# Reading a nanobody interface on a bacterial acyl dehydratase, mutation by mutation

## The surface under the binder

Picture a shallow patch on a bacterial acyl dehydratase: the end of a helix, the loop that follows it, and two more loops alongside. It offers exposed backbone, a few nonpolar side chains, and charges of both signs. Our binder, a nanobody, covered this patch with all three of its variable loops, the CDRs. Nothing here was tested at the bench; the structures and the outcomes alike are computed predictions.

The target sequence: MDAFYVSVGDHVSFTKTVSESDVYLFAGITGDFAPVHVNQAMMEKSAYGQRIAHGVLVMGFMSTTSTLMVDRSHDGHGRGETPVSLGYDKVRFVGPVFFGDTITVDYRITAIDEVKRRSYAAIDVTNQRGETVAAATHILKWVRNEGGR

The starting nanobody: DVQLVESGGGLVHPGGSLRLSCAASGRTFRYYAFGWFRQAPGKDREFVAAISTRRGKTYYADSVQGRFTISRDNDKNSVYLQMNSLKPEDTAVYYCAAVPGLGNVEKPSDYAYWGRGTQVTVSS

Modelled complex:
């Protein structure tokens, strides 16, 4: 009986400084130019005193860690299955990410379901001060390739 | 909820100094900016000073610039207003208030929580 692609306790992480360029590129791609992300003069007078990154940009780096987990997993391509993101549950944006903050995304396998061919990961995002800024659960599904070999 | 309790008010002579304190309770102190507002009898509430959530950026009304200093102590969950060179025009009830991260620190309508106020009287 082959081991599943991942095991409970498997962990990967990804660290990146979030820049003005990252935020403006994301705004340009998505069309989300809400003033809190782009209007410096307005945000200077806000309680934050500066602009903040999009919460969903931070969530985009969760996708990076799911790719890193797949890359380190046992080779699923030889088993006729492809891992796909089924979704994210319980996404929370619990703190701001400022331009110049360095965030670390930690992705930990917490459960597997071999019958449904799924893995579940707890994701925690922290900044350089040790503060949690986001959290979620990621569901990865290993889907049979078309062609049924 | 945040609860705010001001202290340190009183009667002083012109040119004197007072230090107001605002003790904040609640689990979210670090997510709020804090401001001081004042209201003299028969007048509208006016902005005095504010301090942001992070980096401690400070804001002052023109009338108090250079005389008043706002500070915060995150370990004690407290905000302070050092008032120097006090003038009779500074006589008012002083209110501590908290505003969430997106709120404009100079707009009283953006502030979510308010203290009960402390009286400052500057008189000969």
């Amino acid at each position: 009986m082959d081991a599943f692609y991942v095991s409970v306790g498997d962990h990967v992480s990804f660290t990146k400084t979030v820049s003005e360029s990252d935020v403006y590129l994301f705004a340009g791609i998505t069309g989300d130019f809400a003033p809190v992300h782009v209007n410096q003069a307005m945000m200077e007078k806000s309680a934050y005193g500066q602009r903040i990154a999009h919460g969903v940009l931070v969530m985009g780096f969760m996708s990076t860690t799911s790719t890193l987990m797949v890359d380190r997993s046992h080779d699923g391509h030889g088993r006729g299955e492809t891992p796909v993101s089924l979704g994210y549950d319980k996404v929370r944006f619990v703190g701001p990410v400022f331009f110049g903050d360095t965030i670390t995304v930690d992705y930990r396998i917490t459960a597997i379901d071999e019958v449904k061919r799924r893995s579940y990961a707890a994701i925690d995002v922290t900044n350089q001060r040790g503060e949690t800024v986001a959290a979620a659960t990621h569901i990865l599904k290993w889907v049979r390739n078309e062609g049924g070999r | 909820d945040v609860q705010l309790v001001e202290s340190g008010g009183g009667l002083v002579h012109p040119g004197g100094s007072l230090r107001l304190s605002c003790a904040a309770s609640g689990r979210t102190f670090r997510y709020y900016a804090f401001g001081w507002f004042r209201q003299a009898p028969g007048k509208d509430r006016e902005f005095v000073a504010a301090i942001s959530t992070r980096r401690g950026k400070t804001y002052y009304a023109d009338s108090v610039q250079g005389r008043f200093t706002i500070s915060r102590d995150n370990d004690k969950n407290s905000v302070y207003l050092q008032m120097n060179s006090l003038k009779p025009e500074d006589t008012a009830v002083y209110y501590c208030a908290a505003v969430p991260g997106l709120g404009n620190v100079e707009k009283p309508s953006d502030y979510a929580y308010w203290g009960r106020g402390t009286q400052v009287t500057v008189s000969s």

Residues are counted straight along each chain, not by an antibody scheme. In the starting design, the binder's CDR3 ran along target residues Ala47 and Tyr48, with backbone hydrogen bonds from Gly101 and Gly103, while Leu102 packed on Val36, Met43 and Tyr48. In CDR2, Lys57 paired with the target's Glu44, and Arg54 sat between a friendly Glu131 and a like-charged Arg129.

## Y59M

We began at the edge of CDR2. The binder's Tyr59 packed on the target's Glu44, and its side chain hydrogen-bonded to that residue's backbone. The mutation put methionine there.

Here's my read on Y59M: probably no real difference in affinity, so the starting design stayed the running best. Met59 packed on the target's Lys45 instead. The hydrogen bond was gone, but methionine is still large enough to cover the surface, which may be why little changed.

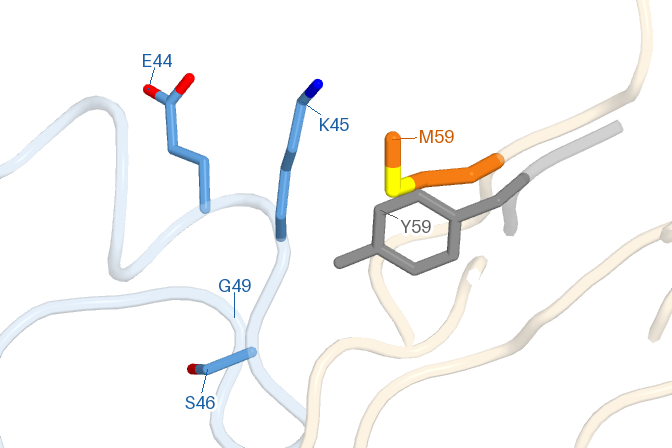
Close-up of Y59M, with the old side chain in gray, the new one in orange, and target residues including Glu44 and Lys45 in blue. Only one of the repeated predictions is pictured each time, with dashes for its possible hydrogen bonds; only those that persist from model to model count as bonds in the text.

## Y59D with G103Y

Next came two mutations together. Tyr59, with the contacts just described, became aspartate. In CDR3, Gly103, whose backbone hydrogen-bonded to the backbone of the target's Ala47, became tyrosine.

The entry for this pair, binder against the target: a large predicted regression from the running best, which stayed put. The model gave no dependable placement for the design, so there were no new contacts to interpret. Nor could the pair tell us which mutation did the harm.

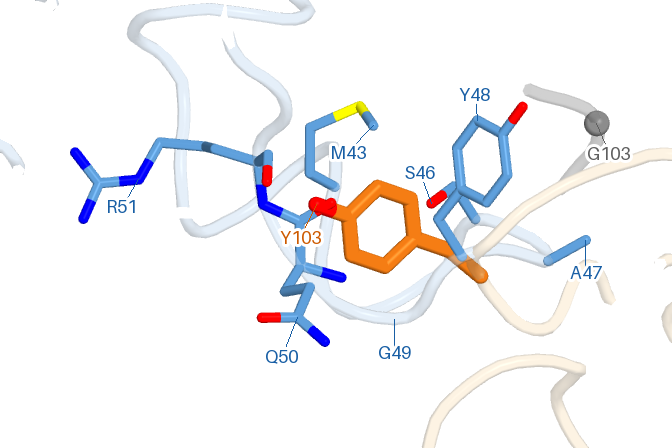
Close-up of G103Y from the double mutant, laid onto the earlier design's pose, with target residues including Ala47 and Tyr48.

## G103Y alone

So we looked at G103Y by itself, with Tyr59 restored. The position was the same one, glycine against the target's Ala47.

The model said G103Y weakens the interface badly, and the running best was kept. Again no trustworthy placement emerged. This mutation alone was enough for a large predicted loss, though Y59D's own share remained unknown. A likely reason is size: glycine has no side chain, and tyrosine's bulky ring may not fit where the loop lies against the target.

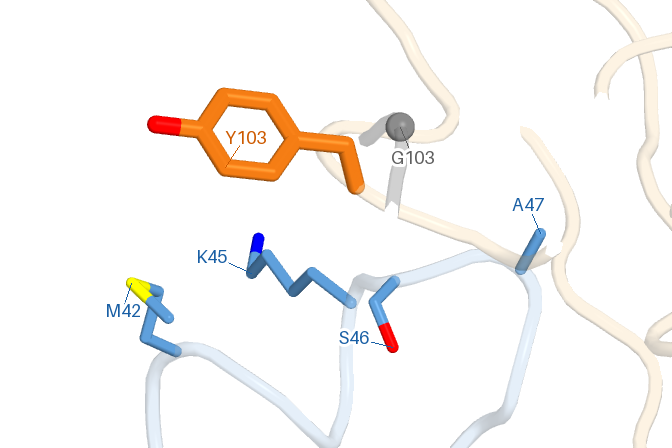
Close-up of G103Y alone, laid onto the earlier design's pose, with target residues including Lys45 and Ala47.

## T53I

Back to CDR2. The binder's Thr53 packed on the target's Ala47 and shared a backbone-to-backbone hydrogen bond with it. The mutation was to isoleucine.

My read on T53I: probably a gain in affinity, and this design became the running best. Ile53 kept the hydrogen bond and the packing on Ala47, and added packing on the target's Tyr48. Isoleucine is larger and less polar than threonine, which plausibly suits these neighbors.

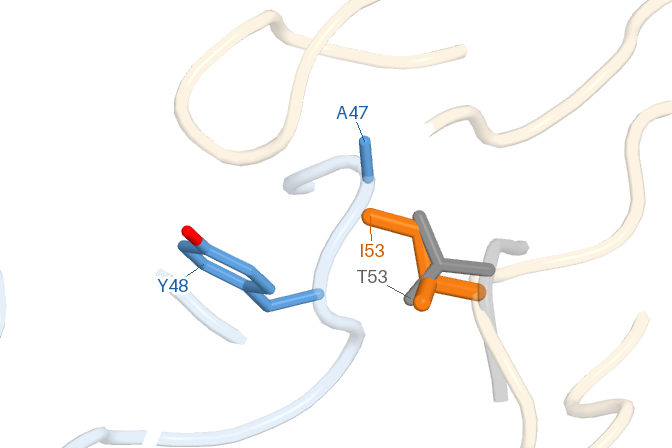
Close-up of T53I beside the target's Ala47 and Tyr48.

## N104S

In CDR3, the binder's Asn104 made only light contact with the target's Lys45 and Ser46. We swapped it for serine.

The entry for N104S: no predicted change from the running best, which therefore stood. Ser104 grazed the same two residues, while nearby Leu102 lost its packing on Met43. Asparagine had been doing little here, so a smaller polar residue probably cost little.

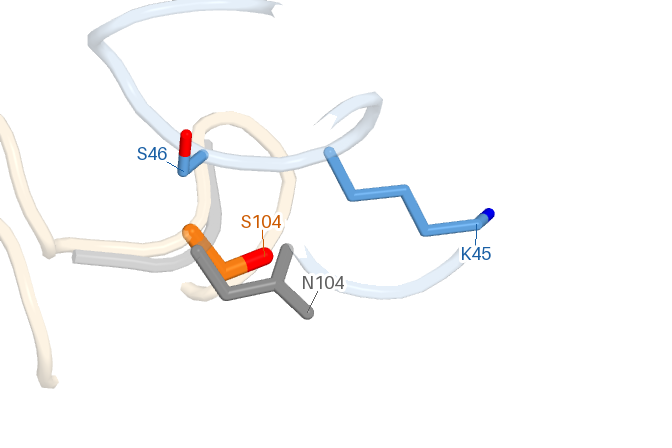
Close-up of N104S near the target's Lys45 and Ser46.

## K57R with Y59F

Two CDR2 mutations came together here. Lys57 formed a salt bridge with the target's Glu44 and became arginine. Tyr59, hydrogen-bonded to Glu44's backbone and packed on that residue, became phenylalanine.

The model said the pair weakens the interface, so neither was carried forward. Yet Arg57 kept the salt bridge and packed on Glu44, and Phe59 packed on both Glu44 and Lys45. These contacts don't explain the loss, and the pair alone couldn't assign it.

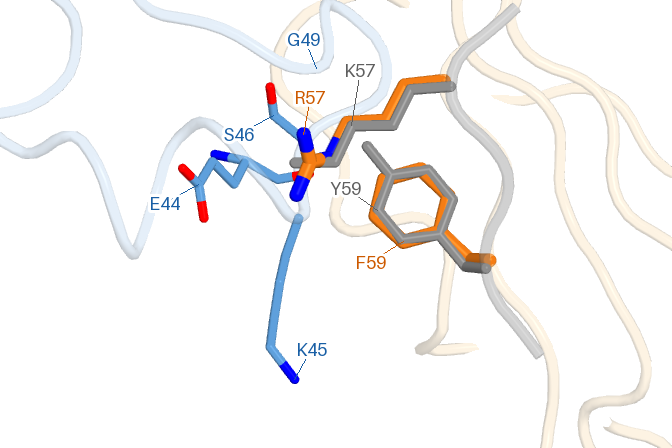
Close-up of Y59F and K57R, with target residues including Glu44 and Lys45.

## R54Y

The binder's Arg54 formed a salt bridge with the target's Glu131, but in the starting design it had also sat close to the like-charged Arg129. The mutation replaced it with tyrosine.

My read on R54Y: probably a gain in affinity, and it became the running best. Tyr54 packed on the target's Gly49, Gln50 and Phe98, and its backbone hydrogen-bonded to that of Tyr48. Elsewhere, the binder's Arg30 and Tyr31 picked up hydrogen bonds to the target's backbone. One plausible reason is that a positive charge had been removed from Arg129's neighborhood.

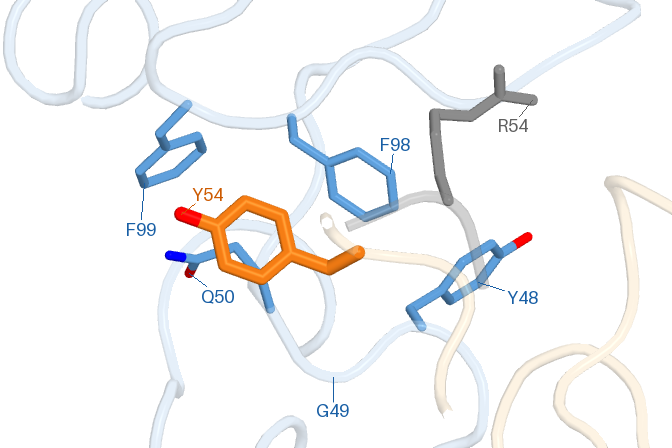
Close-up of R54Y, with the old binder laid onto the new pose and target residues including Tyr48 and Phe98.

## Y59F alone

Now Y59F came without its partner. In this running best, Tyr59 packed on the target's Lys45 and hydrogen-bonded to the backbone of Glu44.

The entry for Y59F: no predicted change, and the running best held. Phe59 still packed on Lys45 but could not make the hydrogen bond. As with methionine, a bulky side chain seemed to be enough. That casts some suspicion on K57R in the earlier pair, though the background had changed since.

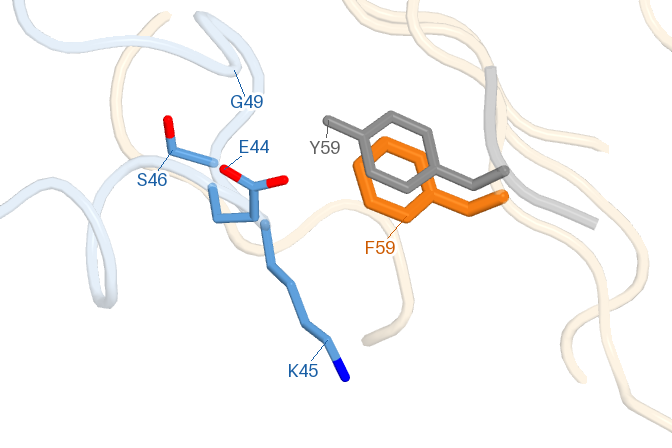
Close-up of Y59F, with target residues including Glu44 and Lys45.

## R30S with G101L

This pair spanned two loops. In CDR1, Arg30 packed on the target's Glu131 and hydrogen-bonded to the backbone of Thr132; it became serine. In CDR3, Gly101, with backbone hydrogen bonds to Ala47 and Tyr48, became leucine.

The model said the pair weakens the interface, and the running best stayed. Leu101 kept both hydrogen bonds and even packed on Tyr48, whereas Ser30 had no lasting contact with the target. Losing the arginine's contacts may have contributed, but the two mutations were never separated.

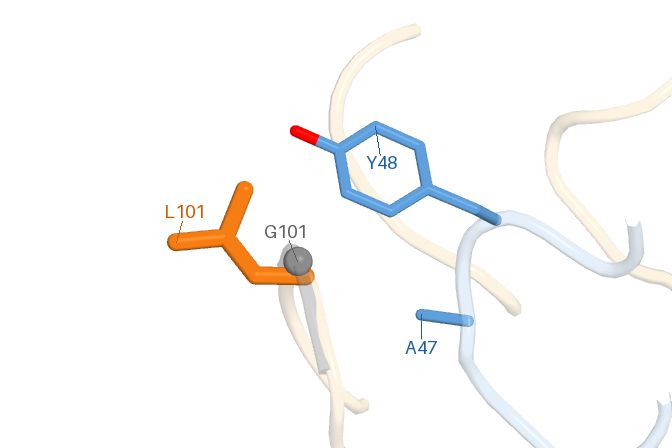
Close-up of G101L beside the target's Ala47 and Tyr48.

## Y31Q

Also in CDR1, the binder's Tyr31 packed on the target's Val94 and Gly95, and its side chain hydrogen-bonded to Val94's backbone. It became glutamine.

My read on Y31Q: probably no real difference, so it was not adopted. Gln31 only brushed Val94, and several neighboring contacts disappeared too, including Arg30's hydrogen bond. The contacts looked poorer without a matching predicted penalty, and I can't explain that from the structure.

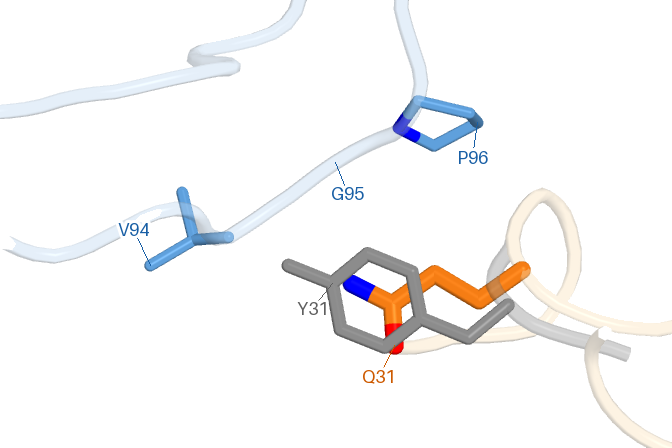
Close-up of Y31Q, with the target's Val94, Gly95 and Pro96.

## Y54F

We returned to position 54, where the tyrosine packed on the target's Gly49, Gln50 and Phe98. The mutation to phenylalanine removed only its hydroxyl.

The entry for Y54F: no predicted change from the running best, which kept its tyrosine. Phe54 retained the backbone hydrogen bond to Tyr48 and the packing on Gln50 and Phe98. The hydroxyl apparently mattered little.

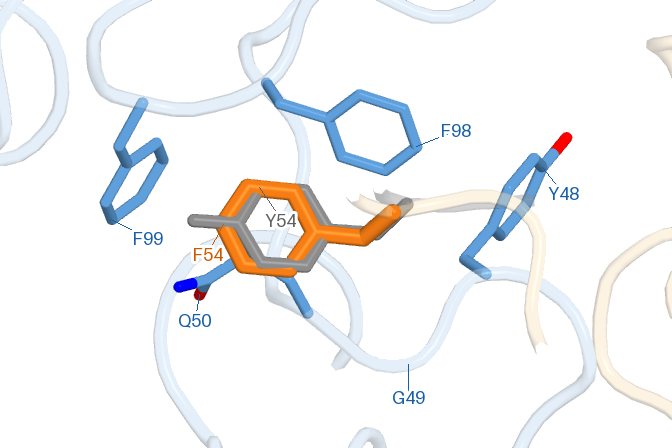
Close-up of Y54F, with target residues including Tyr48 and Phe98.

## L102F

In CDR3, the binder's Leu102 packed on the target's Val36 and Met43. Phenylalanine took its place.

The model said L102F leaves the interface intact, no better and no worse, and leucine was retained. Phe102 reached further, packing on Tyr48 and Ile52 as well. Both side chains are nonpolar and sizeable, so either probably satisfies this greasy spot.

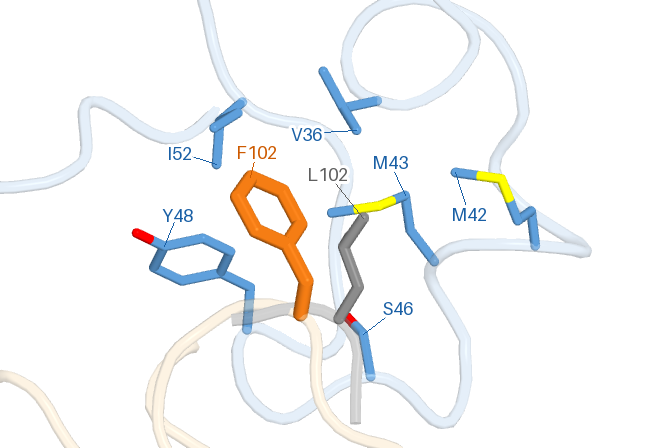
Close-up of L102F, with target residues including Val36, Met43 and Ile52.

## Y54G

Position 54 once more, and this time the whole tyrosine side chain went, leaving glycine.

My read on Y54G: probably a gain in affinity, and it became the running best. That is awkward if you count contacts. Gly54 barely met Phe98 and Arg129, and the backbone hydrogen bond to Tyr48 was lost. The contacts don't explain the gain. What they do suggest is that the ring's packing was not essential.

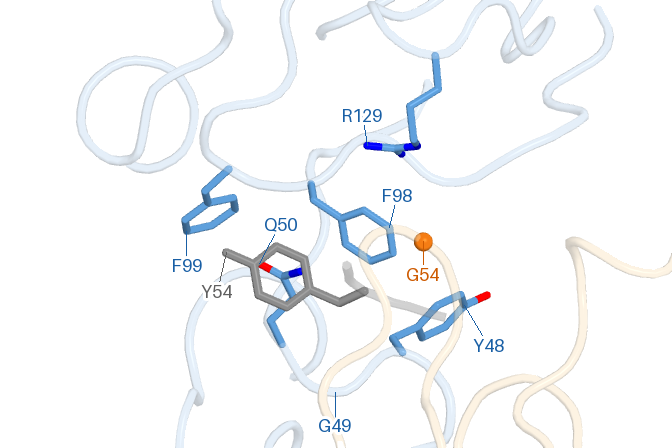
Close-up of Y54G, with target residues including Tyr48, Phe98 and Arg129.

## S52D with I53V

Two neighbors in CDR2 changed together. Ser52 lightly touched the target's Ala47, Tyr48 and Gly49, and became aspartate. Ile53, packed on Ala47 and Tyr48, became valine.

The entry for this pair: a large predicted regression, and the running best stayed. Val53 kept its backbone hydrogen bond and its packing on Ala47 but lost Tyr48, as expected of a smaller side chain. Asp52 still made only light contact, and Lys57's salt bridge with Glu44 vanished. How the damage divides between the two mutations is unknown.

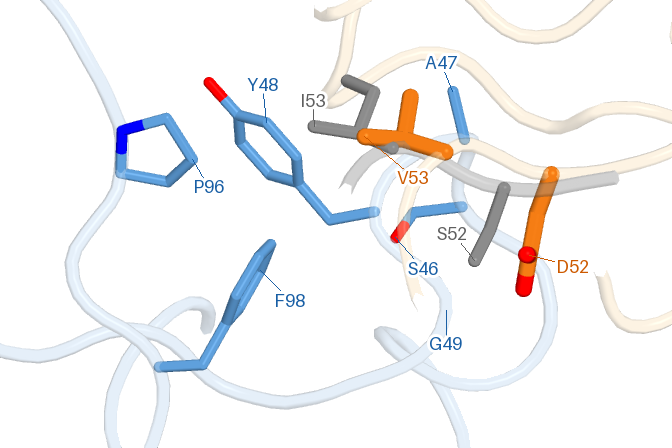
Close-up of I53V and S52D, with target residues including Ala47 and Tyr48.

## Y59S

Position 59 again: the tyrosine, packed on Lys45 and hydrogen-bonded to Glu44's backbone, became serine.

The model said Y59S weakens the interface, so tyrosine remained. Ser59 had no steady contact with the target, and the salt bridges from the binder's Lys57 and Glu106 were lost as well. Methionine and phenylalanine had held level here, so the likely problem is serine's small size rather than the missing hydrogen bond.

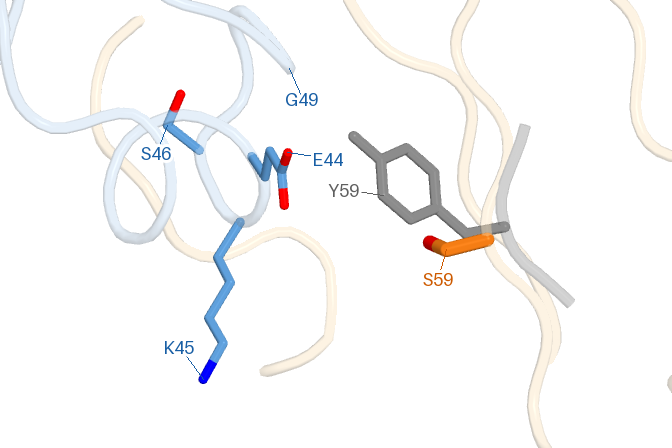
Close-up of Y59S, with target residues including Glu44 and Lys45.

## Y31L with R55Q

This pair joined CDR1 and CDR2. Tyr31, hydrogen-bonded to Val94's backbone, became leucine. Arg55, which formed a salt bridge with the target's Asp101 but sat close to the like-charged Arg129, became glutamine.

My read on the pair: probably a gain in affinity, and both mutations were carried into the running best. Leu31 lightly touched Val94, Gly95 and Pro96, and Gln55 lightly touched Arg129. Easing the repulsion with Arg129 may have helped, but a salt bridge was given up too, and the two mutations were not tested apart.

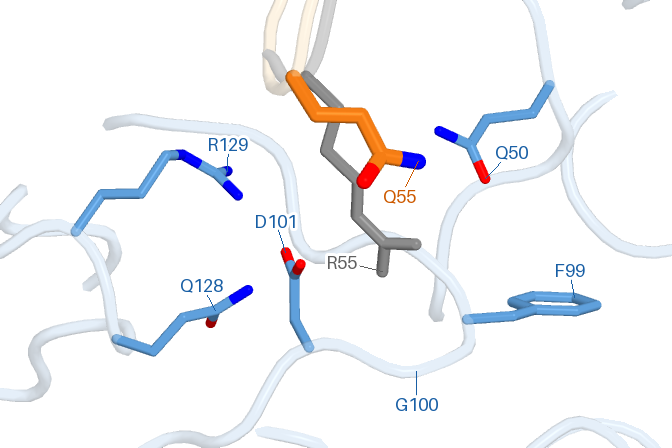
Close-up of R55Q, with target residues including Asp101 and Arg129.

## The design we ended with

That last design was the overall best, predicted to be far better than the start. It carried Y31L, T53I, R55Q and, by way of tyrosine, glycine at position 54.

The final nanobody: DVQLVESGGGLVHPGGSLRLSCAASGRTFRLYAFGWFRQAPGKDREFVAAISIGQGKTYYADSVQGRFTISRDNDKNSVYLQMNSLKPEDTAVYYCAAVPGLGNVEKPSDYAYWGRGTQVTVSS

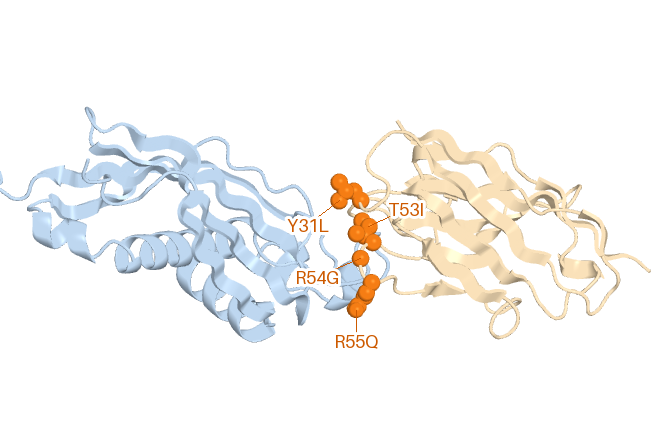
The whole final complex, with the target in pale blue, the binder in pale orange, and the side chains that differ from the start as orange spheres.

## What this target wants from a binder

The predictions favor a CDR3 that lies close along the target's Lys45 to Tyr48. Keep glycine at 103, where tyrosine was costly, and a sizeable nonpolar residue at 102, where leucine and phenylalanine did equally well. Glu106 paired with Lys45 in the final model, though it was never mutated.

In CDR2, they favor isoleucine over threonine at 53, against Ala47 and Tyr48. Position 59 needs bulk over Lys45: tyrosine, phenylalanine and methionine were all predicted to serve, and serine was not. Lysine at 57 suits Glu44, and arginine there is doubtful.

Near Arg129, avoid adding positive charge. At 54, every uncharged replacement was predicted to beat or match what it replaced, with glycine best. R55Q fits the same idea, but it came paired with Y31L. Position 31 looked tolerant. Arg30 is worth keeping for its contacts with Glu131 and Thr132, and S52D is best avoided, though both cautions rest on paired mutations.